The surface that this binder covers is a patch rich in aromatic side chains, with positive and negative charges set around them. It belongs to phosphoglycerate mutase from Rhodospirillales, an enzyme of the family that moves a phosphate group between two carbons of phosphoglycerate in glycolysis. Everything said here about structure and binding comes from computational prediction; nothing was measured.

Target, phosphoglycerate mutase: MYLLRHGQSEFNVTYAKTRIDPNIPDPELTDEGRSQIHTAAQHLKDKDITKILASPYTRALQTAEIVSDILNLPVQIEELVREHAFFSCDIGSPSSKLSREWPHLDFQHLSECWWPDLNETEHQVKLRGQEFQQKMLALEDWSKTLVVSHWAFIRGLTGQEIDNGAILNIDLQSLSVDTAAPATK

Starting minibinder, the first template: SVEDVYELLEEGLGADSEVYRKSREYAEERGPEAPSELVYYILMWFRQNGRPSEELEELLFRYLPPR

Folding the sequences together gives this model.
Amino acid sequence: MYLLRHGQSEFNVTYAKTRIDPNIPDPELTDEGRSQIHTAAQHLKDKDITKILASPYTRALQTAEIVSDILNLPVQIEELVREHAFFSCDIGSPSSKLSREWPHLDFQHLSECWWPDLNETEHQVKLRGQEFQQKMLALEDWSKTLVVSHWAFIRGLTGQEIDNGAILNIDLQSLSVDTAAPATK
Amino acid sequence: SVEDVYELLEEGLGADSEVYRKSREYAEERGPEAPSELVYYILMWFRQNGRPSEELEELLFRYLPPR
């Protein structure tokens, strides 16, 4: 399985400088972010990839679209790979709006407000990563799938931290099951 | 470390503050593996109970990962 962190977004630019939430809901890719993804897609051309799963955030959809156009691969929407919901950038766009803006993508399986309240914990992100792992391991094509996701989700799933537009190749079968119990133990 | 976060709250607000007491209770019950887990809790508390000073907020954000 290949994991791709979306390219630089307008939120990332300001947050990197100030470390204060710039209040930018569902931010778009910057020109630099798009350039990062064009470069990433060149590194993916020789990989055995047959489909793309994308988070429903606009920055992930824009990333997936660039890769899809270059690799000529289908894109499917996967809400489990959404970001850790805490900052303004983790406010999504309603699925009805996404369906109008992305008429070639299928959002019918998403709730209108598919993102959670901005109070998700790091433990909940890890558990969601485990749910995604189990879902994908039940499929025959998990090893041929590119997943366009986010910094905190990828870290919760893999323990690894990657930059905007970076690619990680993982063996989904070799990931440790996180059994870290709630604090009561 | 989680202990550095406690010291930050104690210096900024005092050991009698509700957020300090709540954060210690949370950490004792949950055993956070990283200081970021505790800081996410503290920032959620402030969303419901009022904002910290800009100085305290900046210091707390240093424990959060980059996005």

The target's aromatic residues here are F11, Y15, F86, F87 and W151. Its charges include K17 and R19 on one side, and E83, D90 and E122 on others. The binder met this patch with its helix 3 (S36 to R47), its helix 4 and its C-terminal tail (L64 to R67). Each variant below was compared with the template of that moment.

### Variant 1: M44W + P65E + P66F

In this binder, M44W + P65E + P66F was predicted to reduce binding. In the template, M44 on helix 3 packed against target F86 and N119, P65 in the tail packed against W151, and P66 made only slight contact with Y15, R19 and W151. The new side chains could not be placed reliably, so their contacts are unknown. W44's extra bulk may have suited the site poorly, but the three mutations were not separated. The template stayed.

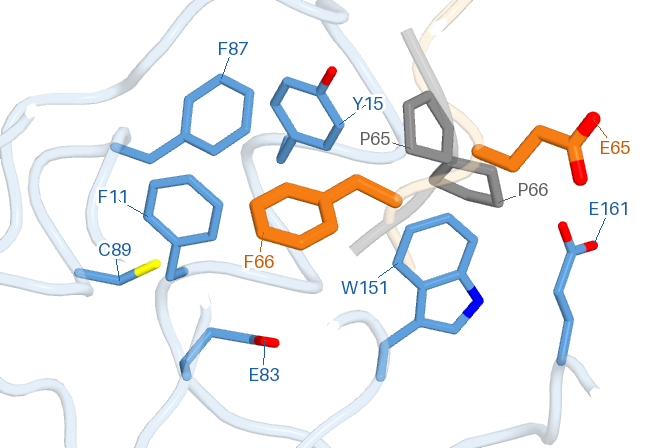
P65E and P66F near target F87 and W151, with the old side chains gray, the new ones orange and the target's residues blue. Only one of the repeated predictions is pictured each time, with dashes for its possible hydrogen bonds; only those that persist from model to model count as bonds in the text.

### Variant 2: L64R

L64R: predicted to bring no real change in binding. L64, in the tail, packed on target F87 while its backbone hydrogen-bonded to R19. R64 instead packed on and hydrogen-bonded to Y15, and its side chain reached the backbone of R19. The new polar contacts probably made up for the lost apolar one. The template was kept.

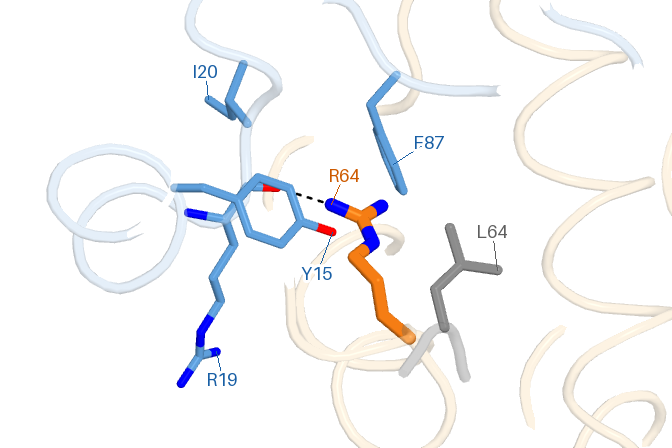
L64R beside target Y15, R19, I20 and F87.

### Variant 3: E29D

What was modeled in this case was E29D, and it appeared to leave binding to the target essentially unaffected. This helix 2 residue had no steady target contact before or after the mutation, and the negative charge was preserved, so little change would be expected. The template stayed as it was.

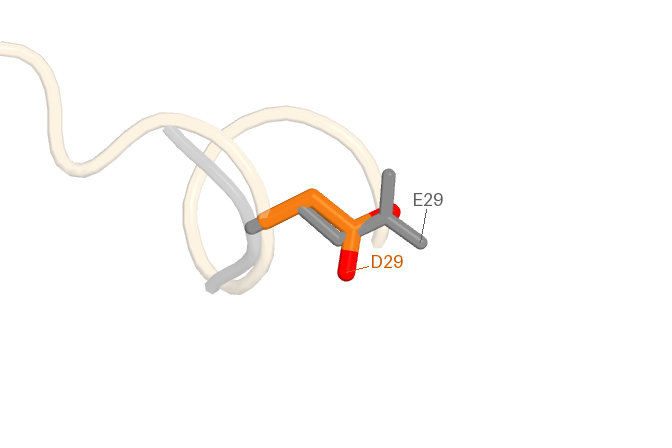
E29D, with the old binder laid onto the new pose; no target residue lies close enough to be drawn.

### Variant 4: E58Q + F61G + R62S

The E58Q + F61G + R62S variant was predicted to show far stronger binding than the template. All three positions are on helix 4. F61 had packed on target R19 and F87, while G61 only grazed Y15 and R19. Q58 gained packing on T18 and I20, and the unchanged E54 and E57 also came to rest on I20. S62 made slight contact with R19. The new contacts around I20 may have outweighed what F61 gave up, though no single mutation can be credited. This variant became the template.

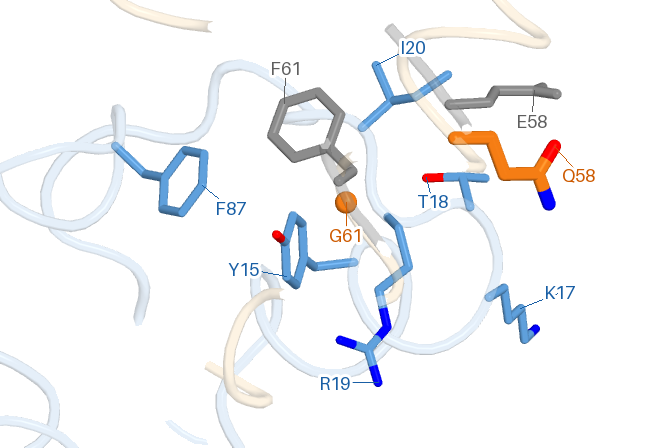
E58Q and F61G near target T18, R19, I20 and F87.

### Variant 5: R47I + Q58L + R67Y

Binding to the target was examined computationally for the R47I + Q58L + R67Y variant, and the predicted result was a large loss relative to the template. R47's side chain had hydrogen-bonded to the backbone of target F86 and L118. R67, at the tail's end, had formed a salt bridge with D90 and packed among F11, Y15, E83 and F87. None of the new side chains was placed reliably. Neither I47 nor Y67 carries the positive charge it replaced, a likely part of the loss. The template was unchanged.

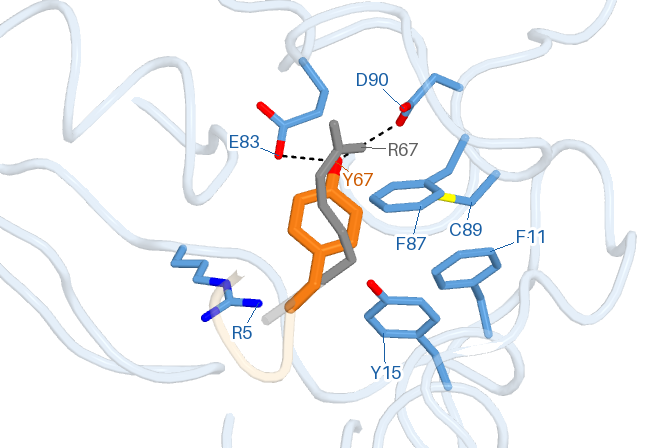
R67Y near target F11, F87 and D90.

### Variant 6: R67K

In this binder, R67K was predicted to boost binding. K67 kept the salt bridge with target D90, the side-chain hydrogen bond to the backbone of H84, and packing on F11 and F87. It gave up contacts with Y15 and E83 and a backbone hydrogen bond to N12, but gained packing on C89. The retained positive charge fits D90, yet the contacts do not explain why lysine came out ahead of arginine. K67 was carried forward in the new template.

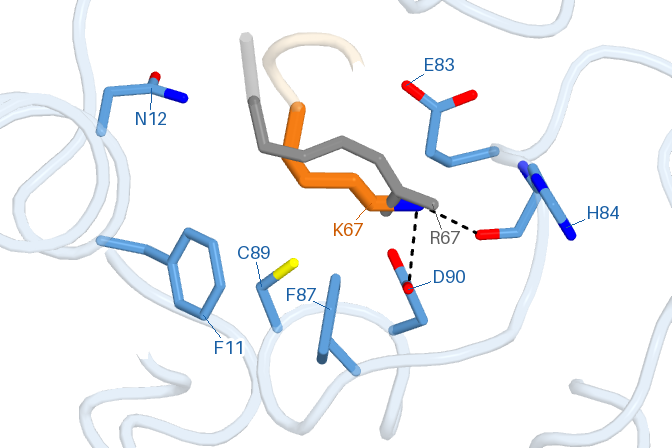
R67K near target F11, H84, F87, C89 and D90.

### Variant 7: E37A + Q58D + K67D

E37A + Q58D + K67D: predicted to be a far worse binder. E37 had lightly touched target E122, Q58 had packed on I20, and K67 had held its salt bridge with D90. The replacements had no dependable positions. D67 put a negative charge where the template paired a positive one with D90, which probably hurt, although the other two mutations may have contributed. The template remained.

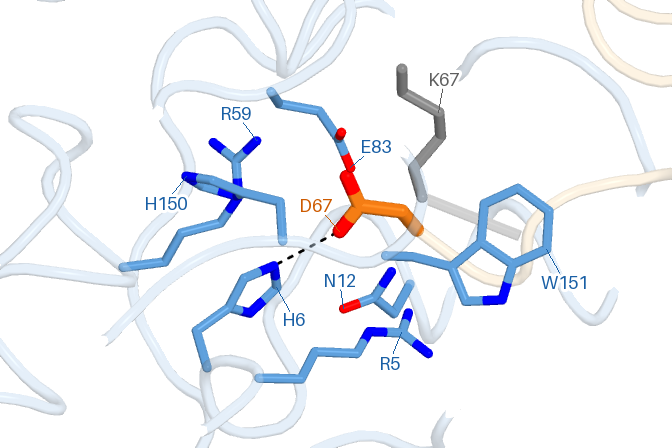
K67D near target R5, H6, E83 and W151.

### Variant 8: R30N + M44L + Q48E

What was modeled in this case was R30N + M44L + Q48E, and it appeared to enhance binding to the target. L44 packed on target F86 and N119, just as M44 had. N30 on helix 2 and E48 on helix 3 made no steady contact, like the residues they replaced. The contacts therefore leave the gain unexplained and give no way to divide it among the mutations. All three entered the new template.

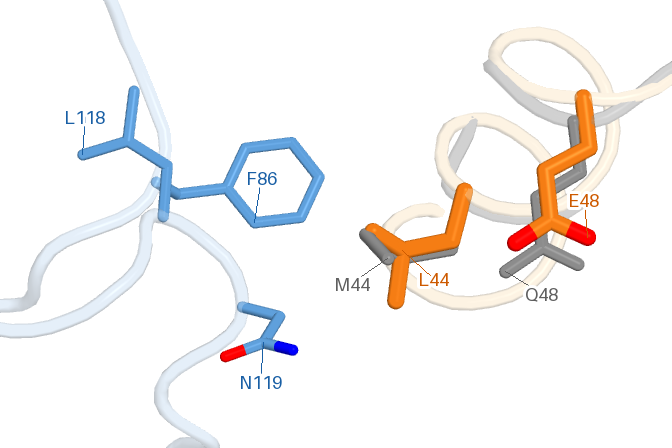
M44L and Q48E near target F86, L118 and N119.

### Variant 9: L44M + G61F + K67R

The L44M + G61F + K67R variant was predicted to show far weaker binding than the template. It restored the starting residue at all three positions. F61 packed on target R19, I20 and F87, and R67 kept the D90 salt bridge while regaining contacts with N12, Y15 and E83. Against that, E57 lost its packing on I20, and E37 came close to the like-charged E122. That repulsion may have contributed, but added contacts alone clearly did not secure a better prediction. The template stayed.

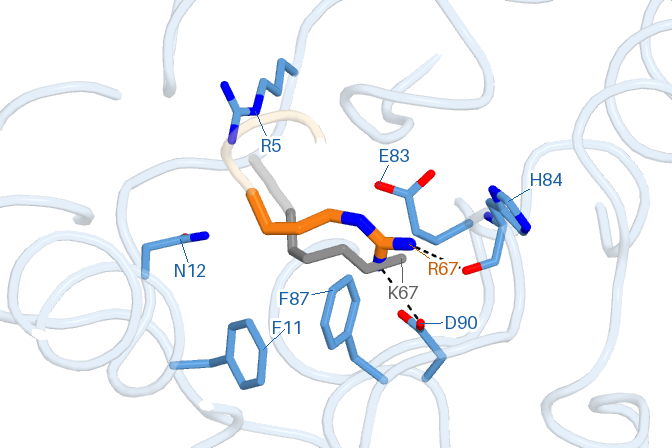
K67R near target F11, N12, E83, F87 and D90.

### Variant 10: E37R + Y40N + P66M

Binding to the target was examined computationally for the E37R + Y40N + P66M variant, and the predicted result was a large loss relative to the template. Y40 on helix 3 had packed on target H84, F86 and E122; E37's backbone had hydrogen-bonded to E122; P66 had packed on W151. The new contacts could not be read with confidence. N40 lacks tyrosine's aromatic ring, a plausible cost beside F86, but the mutations were not tested apart. The template was retained.

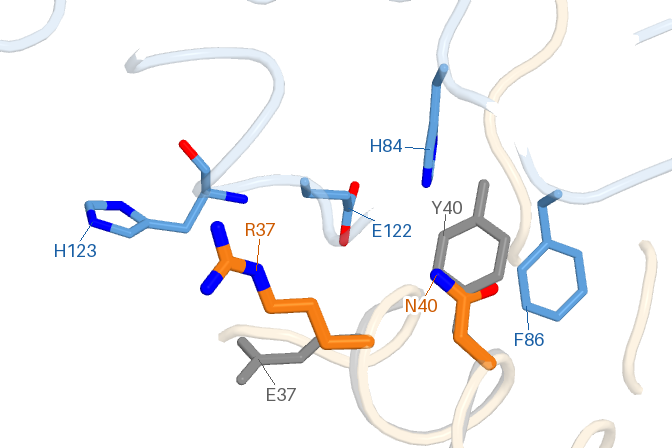
E37R and Y40N near target H84, F86 and E122, laid onto the earlier design's pose.

### Variant 11: L59K

In this binder, L59K was predicted not to alter binding appreciably. Position 59 on helix 4 had no steady target contact with either side chain, so even a change from apolar to charged would be expected to matter little to the interface. The template did not change.

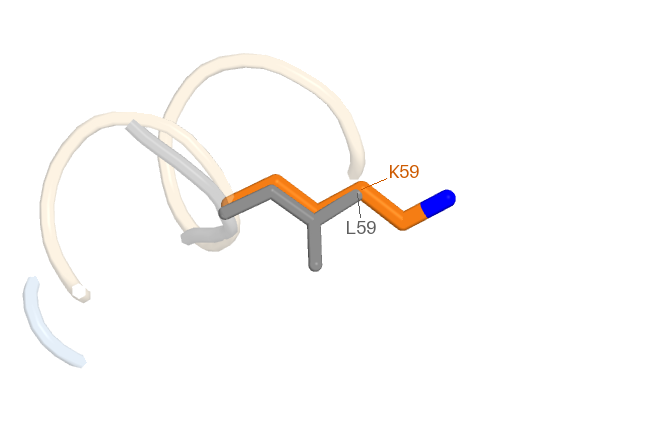
L59K on helix 4; no target residue lies close enough to be drawn.

### Variant 12: S62E + L64M + K67R

S62E + L64M + K67R: predicted to be a worse binder. M64 kept both the packing on target F87 and the backbone hydrogen bond to R19. E62 touched R19 only lightly, as S62 had. R67 held D90 and added contacts with N12, Y15 and E83. Nothing in these contacts accounts for the loss. The template stayed in place.

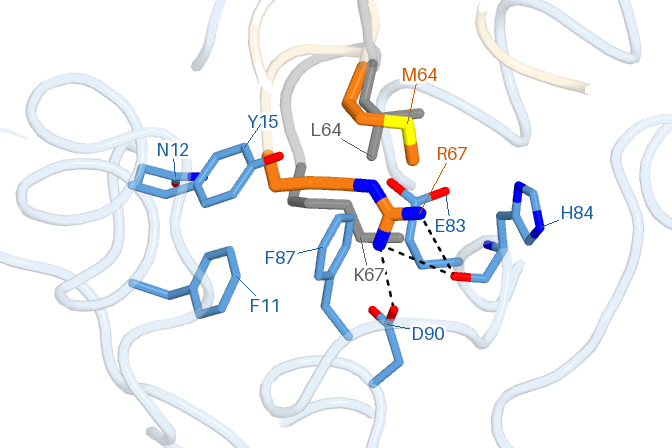
L64M and K67R near target N12, Y15, F87 and D90.

### Variant 13: Q58E + L64M + K67R

What was modeled in this case was Q58E + L64M + K67R, and it appeared to impair binding to the target severely. E58 still packed on target I20, M64 matched L64's contacts, and R67 kept the D90 salt bridge. Y40 even gained a hydrogen bond to H84. However, E37 again sat near E122, where like charges may have been unfavorable. The template was left unaltered.

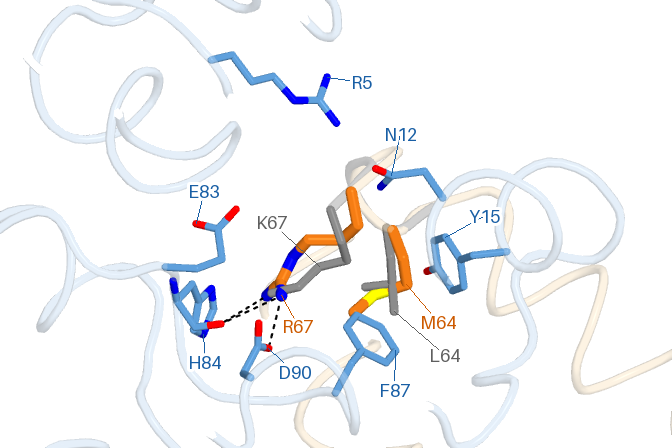
L64M and K67R near target Y15, E83, F87 and D90.

### Variant 14: Y40F + L64E + P65F

The Y40F + L64E + P65F variant was predicted to show far weaker binding than the template. Y40 had packed on target H84, F86 and E122, L64 on F87, and P65 on W151. No replacement had a trustworthy position. F40 keeps the ring but loses tyrosine's polar hydroxyl, which may have mattered beside H84 and E122; the other mutations leave that uncertain. The template held.

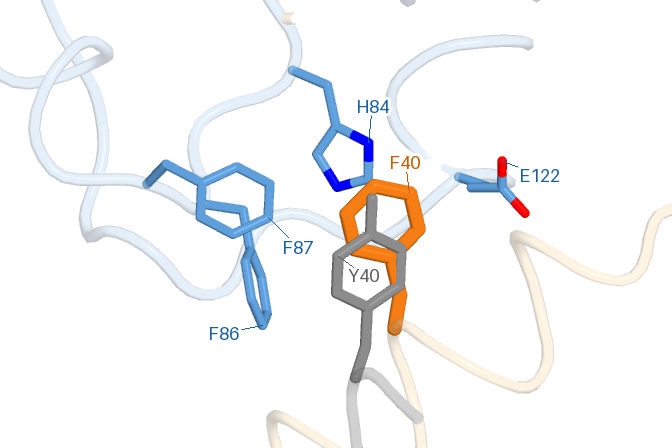
Y40F near target H84, F86, F87 and E122.

### Variant 15: P66R

Binding to the target was examined computationally for the P66R variant, and the predicted result was a large loss relative to the template. P66 had packed on target W151. R66 lost that contact and came near R19, where two positive charges would be expected to repel. As the only mutation, P66R accounts for the whole predicted loss. The template was kept.

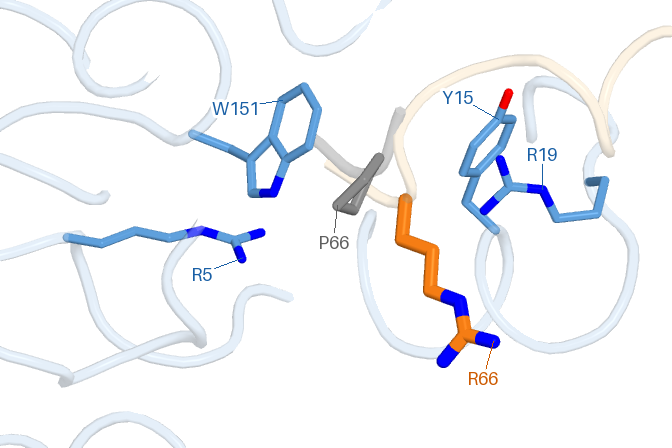
P66R near target Y15, R19 and W151.

### Variant 16: Y40F + G61K + P65M

In this binder, Y40F + G61K + P65M was predicted to reduce binding greatly. Y40 had packed on target H84, F86 and E122, G61 had lightly touched Y15 and R19, and P65 had packed on W151. The replacements' contacts could not be determined. K61 brought a positive charge to a position that had lain near R19, a possible source of repulsion, but its share cannot be isolated. The template stood.

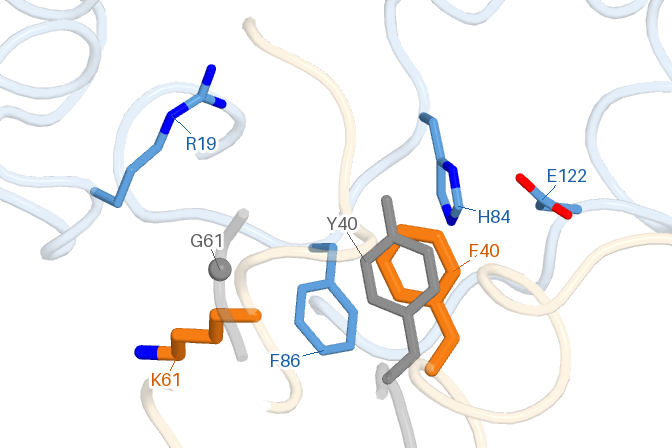
Y40F and G61K near target R19, H84, F86 and E122.

### What this target wants from a binder

The best design overall was the template set by variant 8. It carried R30N, M44L, Q48E, E58Q, F61G, R62S and R67K, and was predicted to bind far better than the start.

Final design: SVEDVYELLEEGLGADSEVYRKSREYAEENGPEAPSELVYYILLWFRENGRPSEELEQLLGSYLPPK

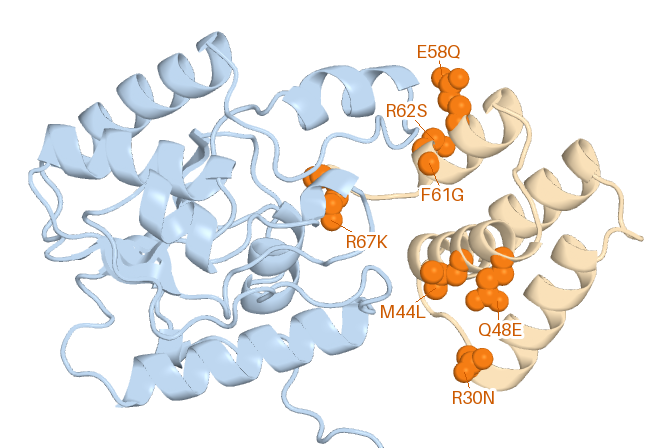
The whole final complex, target pale blue and binder pale orange, with side chains that differ from the start as orange spheres.

The predictions favor a positive residue at position 67 to pair with target D90. Lysine beat arginine when tested alone, and tyrosine or aspartate appeared only in losing combinations. They also favor proline at 66, against W151: arginine there was costly by itself. Proline at 65 is the cautious choice, since E, F and M all appeared in losing groups.

On helix 3, Y40 offers a ring and a hydroxyl to H84, F86 and E122, and variants with F or N there fared much worse. R47 is worth keeping for its hydrogen bonds to the backbone of F86 and L118. An apolar, medium-sized residue suits position 44, with leucine the present choice. S36 hydrogen-bonds to E122 but was never varied.

On helix 4, the predictions favor Q58 with G61 and S62, though only as a group. Position 64 looks more tolerant, since L64R alone was neutral in the starting design. Positions 29 and 59, away from the target, offered little to gain.

What to avoid is negative charge facing D90 and added positive charge near R19 at position 66. More contacts did not reliably mean a better prediction, and the lessons from combined mutations remain tentative until each is tested alone.